# Changing an antibody Fv against a Rhabditida leucine-rich repeat protein

The target was a leucine-rich repeat-containing domain protein from Rhabditida, possibly just one domain of it: MYSLEYLDLRNNAIETVESVYPLGSLPCLEALYLKGNPVRKVVEYRTRLLEAFGERNWEVRLDGKAPDDRERDTVRLRLALRRAREEKEEKERKRREKIEEKIRRCY

The starting Fv, with its heavy (H:) and light (L:) chains each numbered sequentially, was: VH: EVQLVESGGGLVQPGGSLRLSCAASGFTSDYYLDHWVRQAPGKGLEWVAYILEPAGEIYYADSVKGRFTISADTSKNTAYLQMNSLRAEDTAVYYCARVDLDIDDPRGFELRFAYWGQGTLVTVSS VL: DIQMTQSPSSLSASVGDRVTITCRASQSIGNYLAWYQQKPGKAPKLLIYSASTLQSGVPSRFSGSRSGTDFTLTISSLQPEDFATYYCQQEFIPRITFGQGTKVEIK

This is the structural model for those sequences.
Amino acid sequence: MYSLEYLDLRNNAIETVESVYPLGSLPCLEALYLKGNPVRKVVEYRTRLLEAFGERNWEVRLDGKAPDDRERDTVRLRLALRRAREEKEEKERKRREKIEEKIRRCY
Amino acid sequence: EVQLVESGGGLVQPGGSLRLSCAASGFTSDYYLDHWVRQAPGKGLEWVAYILEPAGEIYYADSVKGRFTISADTSKNTAYLQMNSLRAEDTAVYYCARVDLDIDDPRGFELRFAYWGQGTLVTVSS
Amino acid sequence: DIQMTQSPSSLSASVGDRVTITCRASQSIGNYLAWYQQKPGKAPKLLIYSASTLQSGVPSRFSGSRSGTDFTLTISSLQPEDFATYYCQQEFIPRITFGQGTKVEIK
């Protein structure tokens, strides 16, 4: 599975980006075909799905098309927001852990 | 009450430099885009640049890339536009505008400008 | 880039007239379109977002609609204070683009 480079999902009933978002974790995937699925009618589907590939999004062809410059700019912003959220959640978790450690130690 | 206040406009010769400021107050969102939008006399609106806070992601219009630098000081809740190598076609009223972001909505960005400053005039003339 | 083409570039109308302004996107942008009103010497004011949602405090004589990539701003009964220039703006990608504007003059 981790060596998969090509995945053809054409002519299925995939409706949401969320259902295929996990494909972004496949480190070698470079070609993904979704033509003939309802998800292609979601206005933001390409950039939302390309976000799932992280920094390698420029390496991925969706239905044979690499991201254009406009799509790369949009994904770049989406990734920046995702990183900012993850950093905030990590900071909050570490702060909560520090408070809990003090409570255990002192009380 | 939310407020955006631009400053730093003025008259400058071609090739000169100016630094614009956009001071924000009353905003409560943790995540936002600060935009600069300009309007040449008698012309339409032209987007110039944005900075995403707190992440620091920046984007420029092709017409200003390499000459303008957007930055921010979050401790002062202020965005800046450093304008170098100014040209006559940079003559415009410069507005700042803020877009508050909901980072929990991965589907899209609300890229509408409900909040604008009053504008600051930049005149590039010999 | 997503080009926004407004028409007409200007129009003259009488108080009480129904006024229609059109904006066409160069690609599909869903409902991600905003309309602004700008009076001389003032910053633009948001009227409508998401193609048809009226911003708080905007009179109900303003409305917006979409058909494919064509967007329409309608003023059902033009008032003297509606003398202004109107801009559309795509909300779809972070690289913001505006229409060139429509100047509405009252006869």

All structures and binding effects described here were inferred by computation rather than observed.

## Step 1: H:L52G, H:I103V and H:D104I

Predicted affinity after these three changes stood below that of the starting baseline. In CDR-H2, H:L52 had rested against a hydrophobic helical patch formed by L77, A80 and L81 (target residues carry no prefix). In CDR-H3, H:I103 had made a backbone hydrogen bond to R85, which H:D104 only grazed.

The variant gave no reliable pose, so its contacts were unknown. Stripping the leucine side chain from that patch was a plausible cost, but it could not be separated from the other changes.

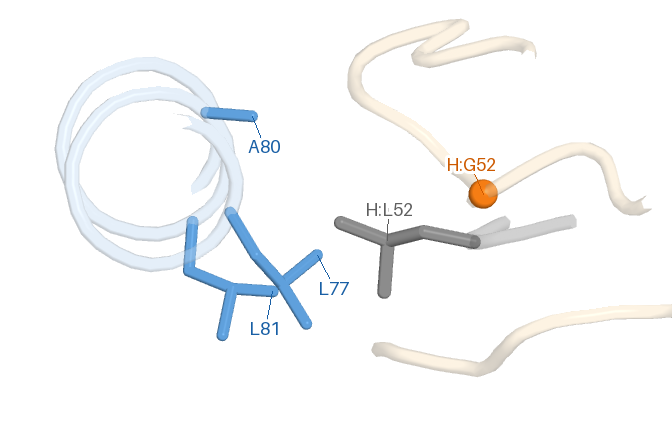
H:L52G, with the old side chain in gray, the new residue in orange and target residues L77, A80 and L81 in blue. These views use one predicted model apiece and draw its polar contacts as dashes; only those that persist from model to model count as bonds in the text.

## Step 2: H:L52G, H:L101I and L:R95A

This combination amounted to a predicted downgrade to binding. Glycine again removed the side chain covering the hydrophobic patch, while alanine in CDR-L3 removed the charge behind the L:R95 salt bridge to D73. H:L101 had only brushed L81. Either loss could have mattered, but there was no dependable pose to inspect.

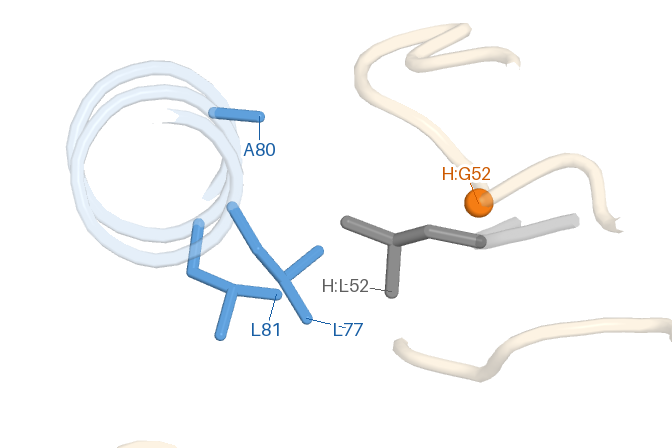
H:L52G beside target residues L77, A80 and L81.

## Step 3: H:G108A and L:S28T

There was reason to expect that H:G108A with L:S28T made binding neither stronger nor weaker. Neither position, in CDR-H3 and CDR-L1 respectively, held a steady target contact before or after. Nearby H:R107 lost its backbone hydrogen bond to R78, with no apparent net cost. The starting design remained the baseline.

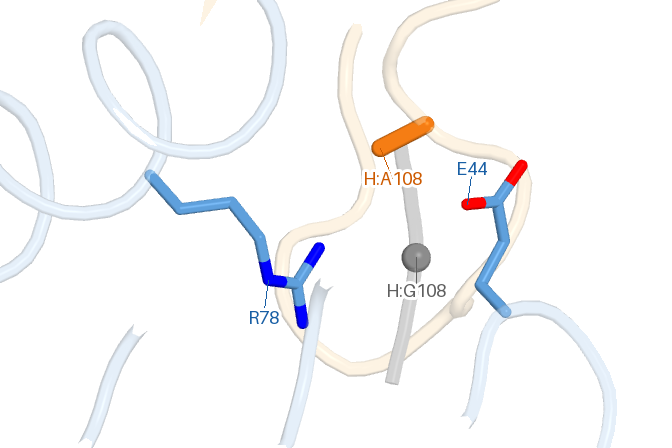
H:G108A shown with target residues E44 and R78.

## Step 4: H:Y59S, H:I103L and H:R107Y

Introducing these changes left modelled affinity about the same, and they were not kept. The short H:S59 gave up the tyrosine's packing and hydrogen bond with D73. H:L103 lay against A84 instead of bonding to R85, and H:Y107 preserved packing on R48 but lost the backbone bond to R78. Those polar contacts were apparently either dispensable or compensated for.

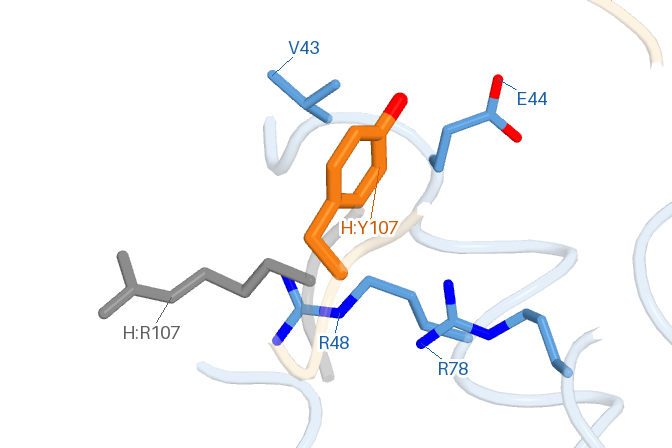
H:R107Y with target residues V43, E44, R48 and R78.

## Step 5: H:L52R and L:F92L

The model estimated that this pair diminished binding. Arginine brought a charge to the position facing L77, A80 and L81, while leucine replaced the CDR-L3 ring that had leaned on V43 and E44. Burying a charge among nonpolar side chains is usually costly, though without a trustworthy pose that explanation remained an inference.

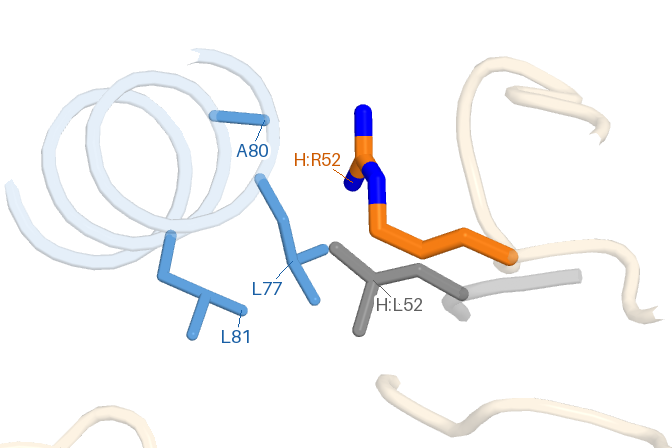
H:L52R alongside target residues L77, A80 and L81.

## Step 6: H:E57W and L:R95Y

Together, these changes likely disfavored complex formation in the model. H:E57 had packed against R76 and A80 and formed a salt bridge with R76, while L:R95 had paired with D73. The variant could not be placed with confidence. Its bulky, neutral rings could reproduce neither charge pair, which suggested that complementary charge mattered along this part of the helix.

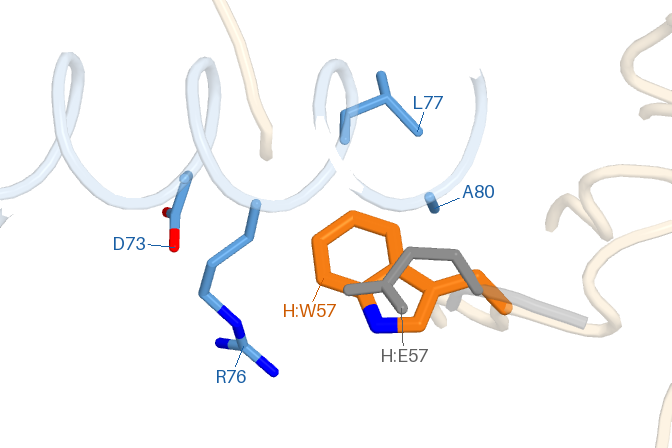
H:E57W with target residues D73, R76, L77 and A80.

## Step 7: H:I103V and L:Y32F

Computed affinity after this pair stood level with the baseline, still the starting design. H:V103 traded the backbone bond to R85 for packing on L81 and R85. In CDR-L1, L:F32 lost the tyrosine's faint touch on E44.

Elsewhere, L:F92 shifted from V43 to R70 and L:P94 reached D73, but the backbone bonds from H:I58 to R76 and H:R107 to R78 disappeared. Gains and losses seemed to cancel.

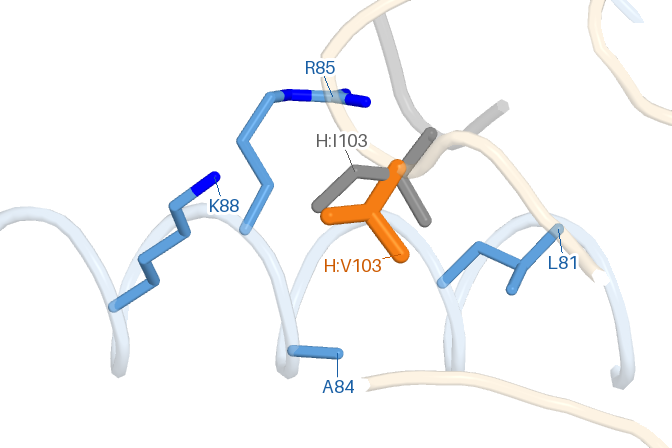
H:I103V with target residues L81, A84, R85 and K88.

## Step 8: H:I103L and H:D105S

These two CDR-H3 changes came out as a predicted upgrade and entered the baseline. H:L103 packed against L81 and R85 in place of the old backbone bond, and H:S105 lightly touched R78, where the aspartate had lacked a steady partner. New packing joined H:Y31 to R85, H:A55 to A80 and H:P106 to V43, although L:F92 left V43 and E44 and H:I58 lost its bond to R76.

Leucine plausibly suited L81 and the aliphatic stem of R85. However, it had also appeared in the neutral step 4, so it could not take the credit alone.

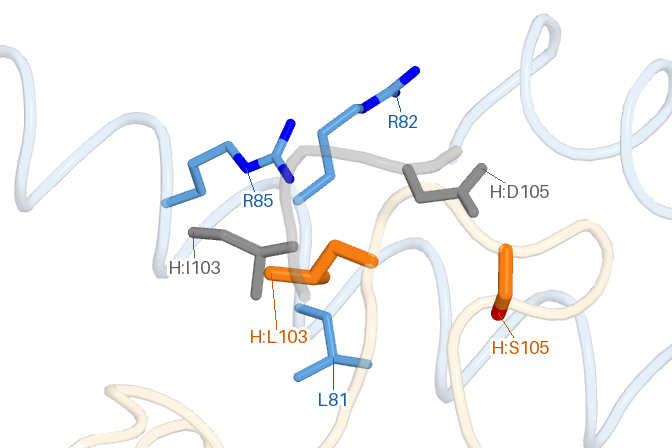
H:I103L and H:D105S with target residues L81, R82 and R85.

## Step 9: H:D104E and H:F109H

This pair was expected to make binding far weaker. In the new baseline, H:D104 formed a salt bridge with R85 and H:F109 sat against T74 and L77. No convincing pose emerged afterward. Glutamate kept the charge but lengthened its reach, while histidine offered a smaller, more polar ring to a largely nonpolar surface. Either might have upset the fit of CDR-H3.

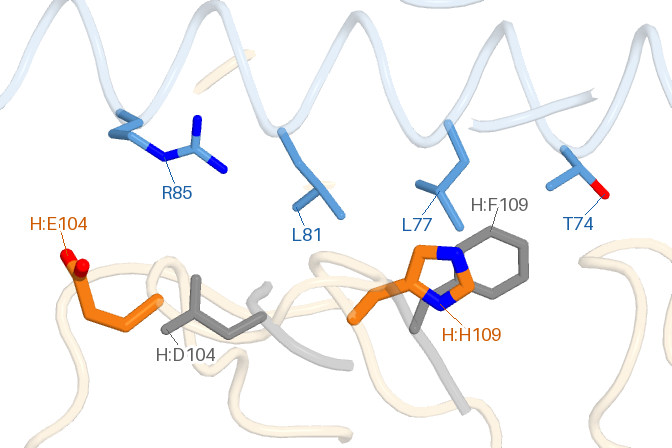
H:F109H and H:D104E with target residues T74, L77, L81 and R85.

## Step 10: H:R107G and L:P94F

Introducing these changes increased predicted affinity, and both were carried forward. H:R107 had packed on E44 and T74 and made a backbone bond to R78, but it also held a positive charge close to R70. Glycine removed that likely repulsion and merely skimmed V43 and E44. Meanwhile, L:F94 retained the proline's packing on D73, added a backbone hydrogen bond to it and reached L77.

H:A55 also gained L81, H:L103 made a backbone bond to R78, and L:Y32 hydrogen-bonded to R70. H:Y31 left A84 and R85, and H:D30 lost a salt bridge with K88. Charge relief, better hydrophobic coverage or both may have outweighed those losses.

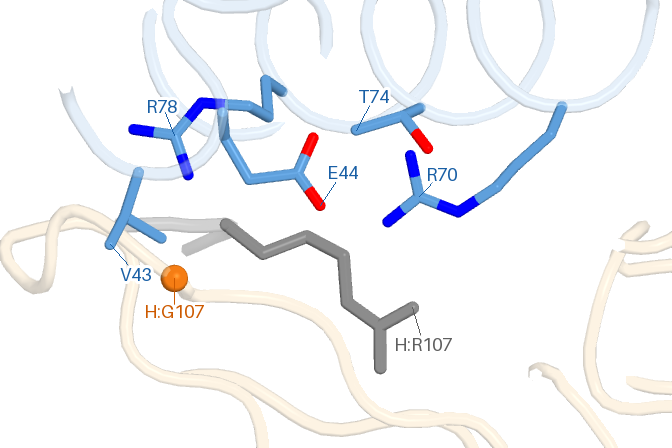
H:R107G with target residues V43, E44, R70, T74 and R78.

## Step 11: H:D102N and H:G108S

By the model's estimate, these changes diminished binding. H:N102 lost the aspartate's marginal contact with R78. H:S108, unlike the glycine, packed on E44 and hydrogen-bonded to R70. H:L33 also gained L77, and L:F92 made a backbone bond to R70.

The added contacts did not explain the decline. Losing a negative charge near an arginine-rich helix, or restricting the loop, might have contributed.

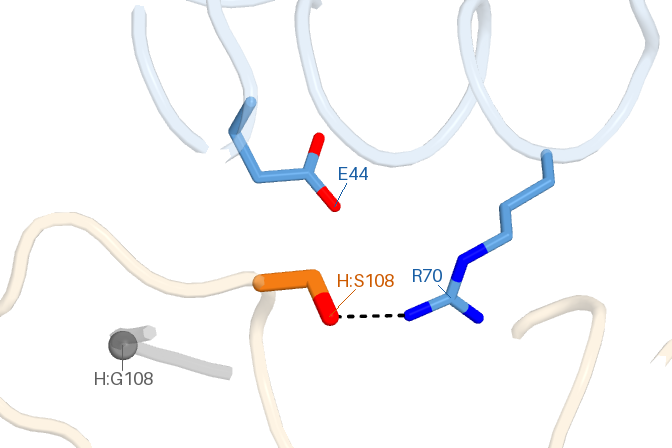
H:G108S with target residues E44 and R70, with the old binder overlaid on the new pose.

## Step 12: H:E53I and H:G108W

This pair was predicted to disfavor complex formation. Heavy position 53 only grazed L81 with either side chain. H:W108 gained packing on R78 and L81 and H:F109 reached T74, but H:L103 lost its backbone bond to R78.

The large indole may have displaced the loop, whereas a small alanine had been tolerated in step 3. As in step 11, though, an acidic residue had been removed at the same time.

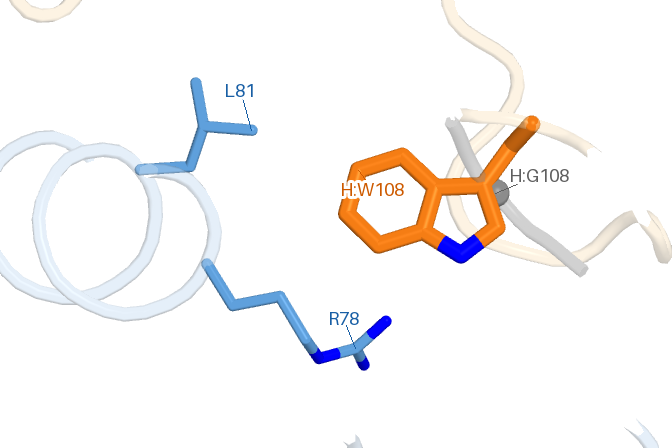
H:G108W beside target residues R78 and L81.

## Step 13: H:L52Q and L:F92L

Modelled affinity after these changes stood far below the baseline. H:L52 had covered L77 and L81, and L:F92 had lain against R70. The variant yielded no reliable complex. Polar glutamine probably suited the leucine patch poorly, but L:F92L had also accompanied the decline in step 5, so losing that ring remained a suspect too.

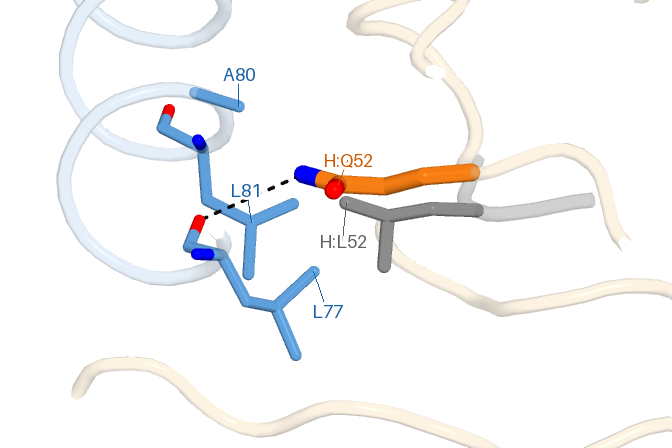
H:L52Q with target residues L77, A80 and L81.

## Step 14: H:L101I and L:Y32W

This pair was best thought of as neutral for predicted binding, and was not kept. H:I101 turned a glancing contact with L81 into packing, and H:Y31 regained R85. L:W32 still rested on R70 but lacked the tyrosine's hydrogen bond, and L:F94 lost its backbone bond to D73. Extra packing appeared to offset the missing bonds.

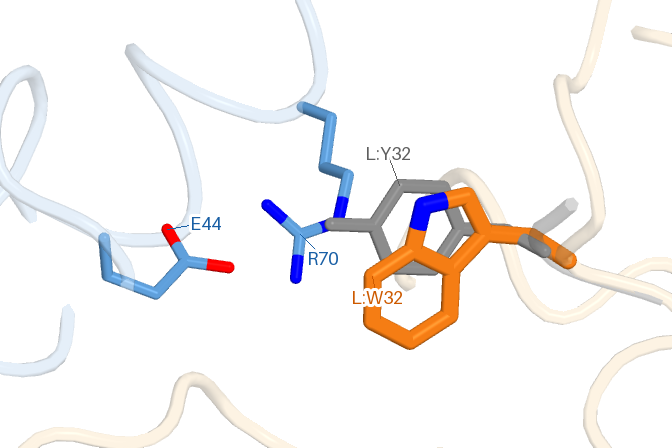
L:Y32W with target residues E44 and R70.

## Step 15: H:A55S and H:G107S

There was reason to expect weaker binding from these two serines. H:S55 kept the alanine's contact with A80 but lost L81. H:S107 formed a backbone bond to R78 as H:L103 lost its own.

Elsewhere, H:D30 recovered its salt bridge with K88, and L:F92 and L:I93 gained contacts with R70, so the contacts gave no clean explanation. A hydroxyl at the hydrophobic patch was one possible cost. The step 10 design stayed the baseline.

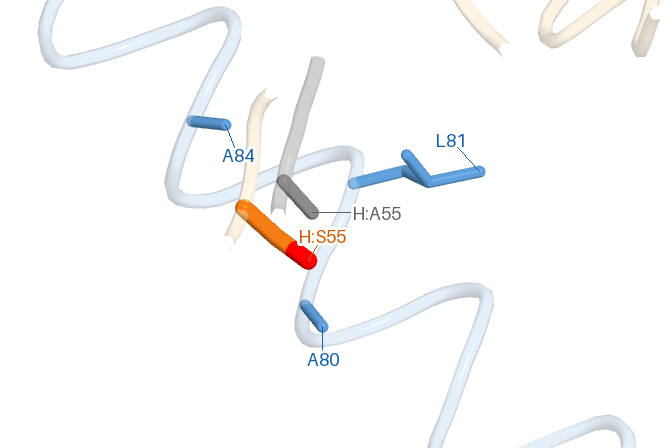
H:A55S with target residues A80, L81 and A84.

## Step 16: H:Y31E, H:Y59E and L:E91N

Introducing this trio raised computed affinity, and all three were kept. In CDR-H1, H:E31 preserved packing on L81 and added a salt bridge with R85. The other two positions had lacked steady contacts, but H:E59 now paired with R76 and L:N91 made a backbone bond to R70.

H:L33 gained L77, H:P106 gained V43, and H:F109 exchanged L81 for T74, while R85 lost its packing with H:L103 and its salt bridge with H:D104. Matching glutamates to the helix's arginines probably helped, although no change was tested alone.

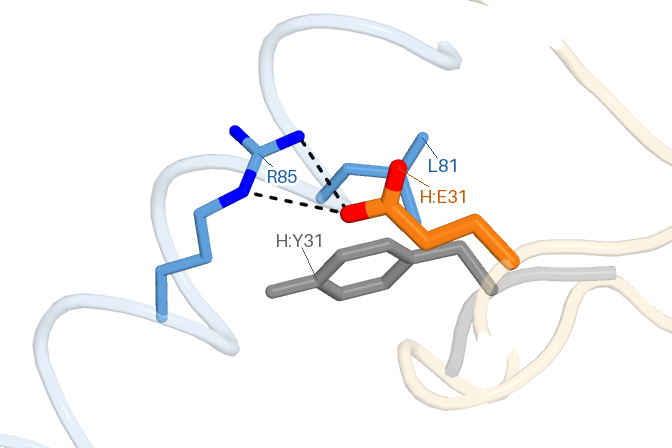
H:Y31E with target residues L81 and R85.

## The final design and what this target wanted

The step 16 design was the best overall, with predicted binding far better than at the start and a moderately confident interface. It carried H:Y31E, H:Y59E, H:I103L, H:D105S, H:R107G, L:E91N and L:P94F.

Its sequence was: VH: EVQLVESGGGLVQPGGSLRLSCAASGFTSDEYLDHWVRQAPGKGLEWVAYILEPAGEIEYADSVKGRFTISADTSKNTAYLQMNSLRAEDTAVYYCARVDLDLDSPGGFELRFAYWGQGTLVTVSS VL: DIQMTQSPSSLSASVGDRVTITCRASQSIGNYLAWYQQKPGKAPKLLIYSASTLQSGVPSRFSGSRSGTDFTLTISSLQPEDFATYYCQQNFIFRITFGQGTKVEIK

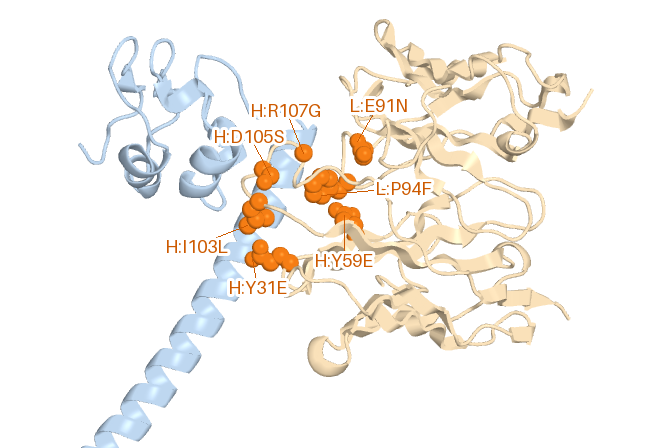
The whole final complex, with the target in pale blue, the binder in pale orange and side chains that differ from the start as orange spheres.

The predictions favored nonpolar coverage of L77, A80 and L81, supplied by H:L33, H:L52, H:A55, H:L103 and L:F94, with the ring of H:F109 against T74 and R78. Around that core they favored acidic partners for arginines: H:E57 and H:E59 for R76, and H:E31 for R85. R70 was held by aromatic packing from L:Y32 and L:F92 and by hydrogen bonds, mostly involving backbone, with glycine replacing the nearby positive charge at heavy position 107.

They disfavored combinations that put glycine or a polar residue in place of H:L52, made H:A55 or H:F109 more polar, removed the L:F92 ring or took the charge from H:E57 or L:R95. Serine or tryptophan in place of H:G108, each paired with the loss of an acid, also fared worse despite new contacts. Because every step combined changes, these preferences were better supported as a pattern than as rules for single residues.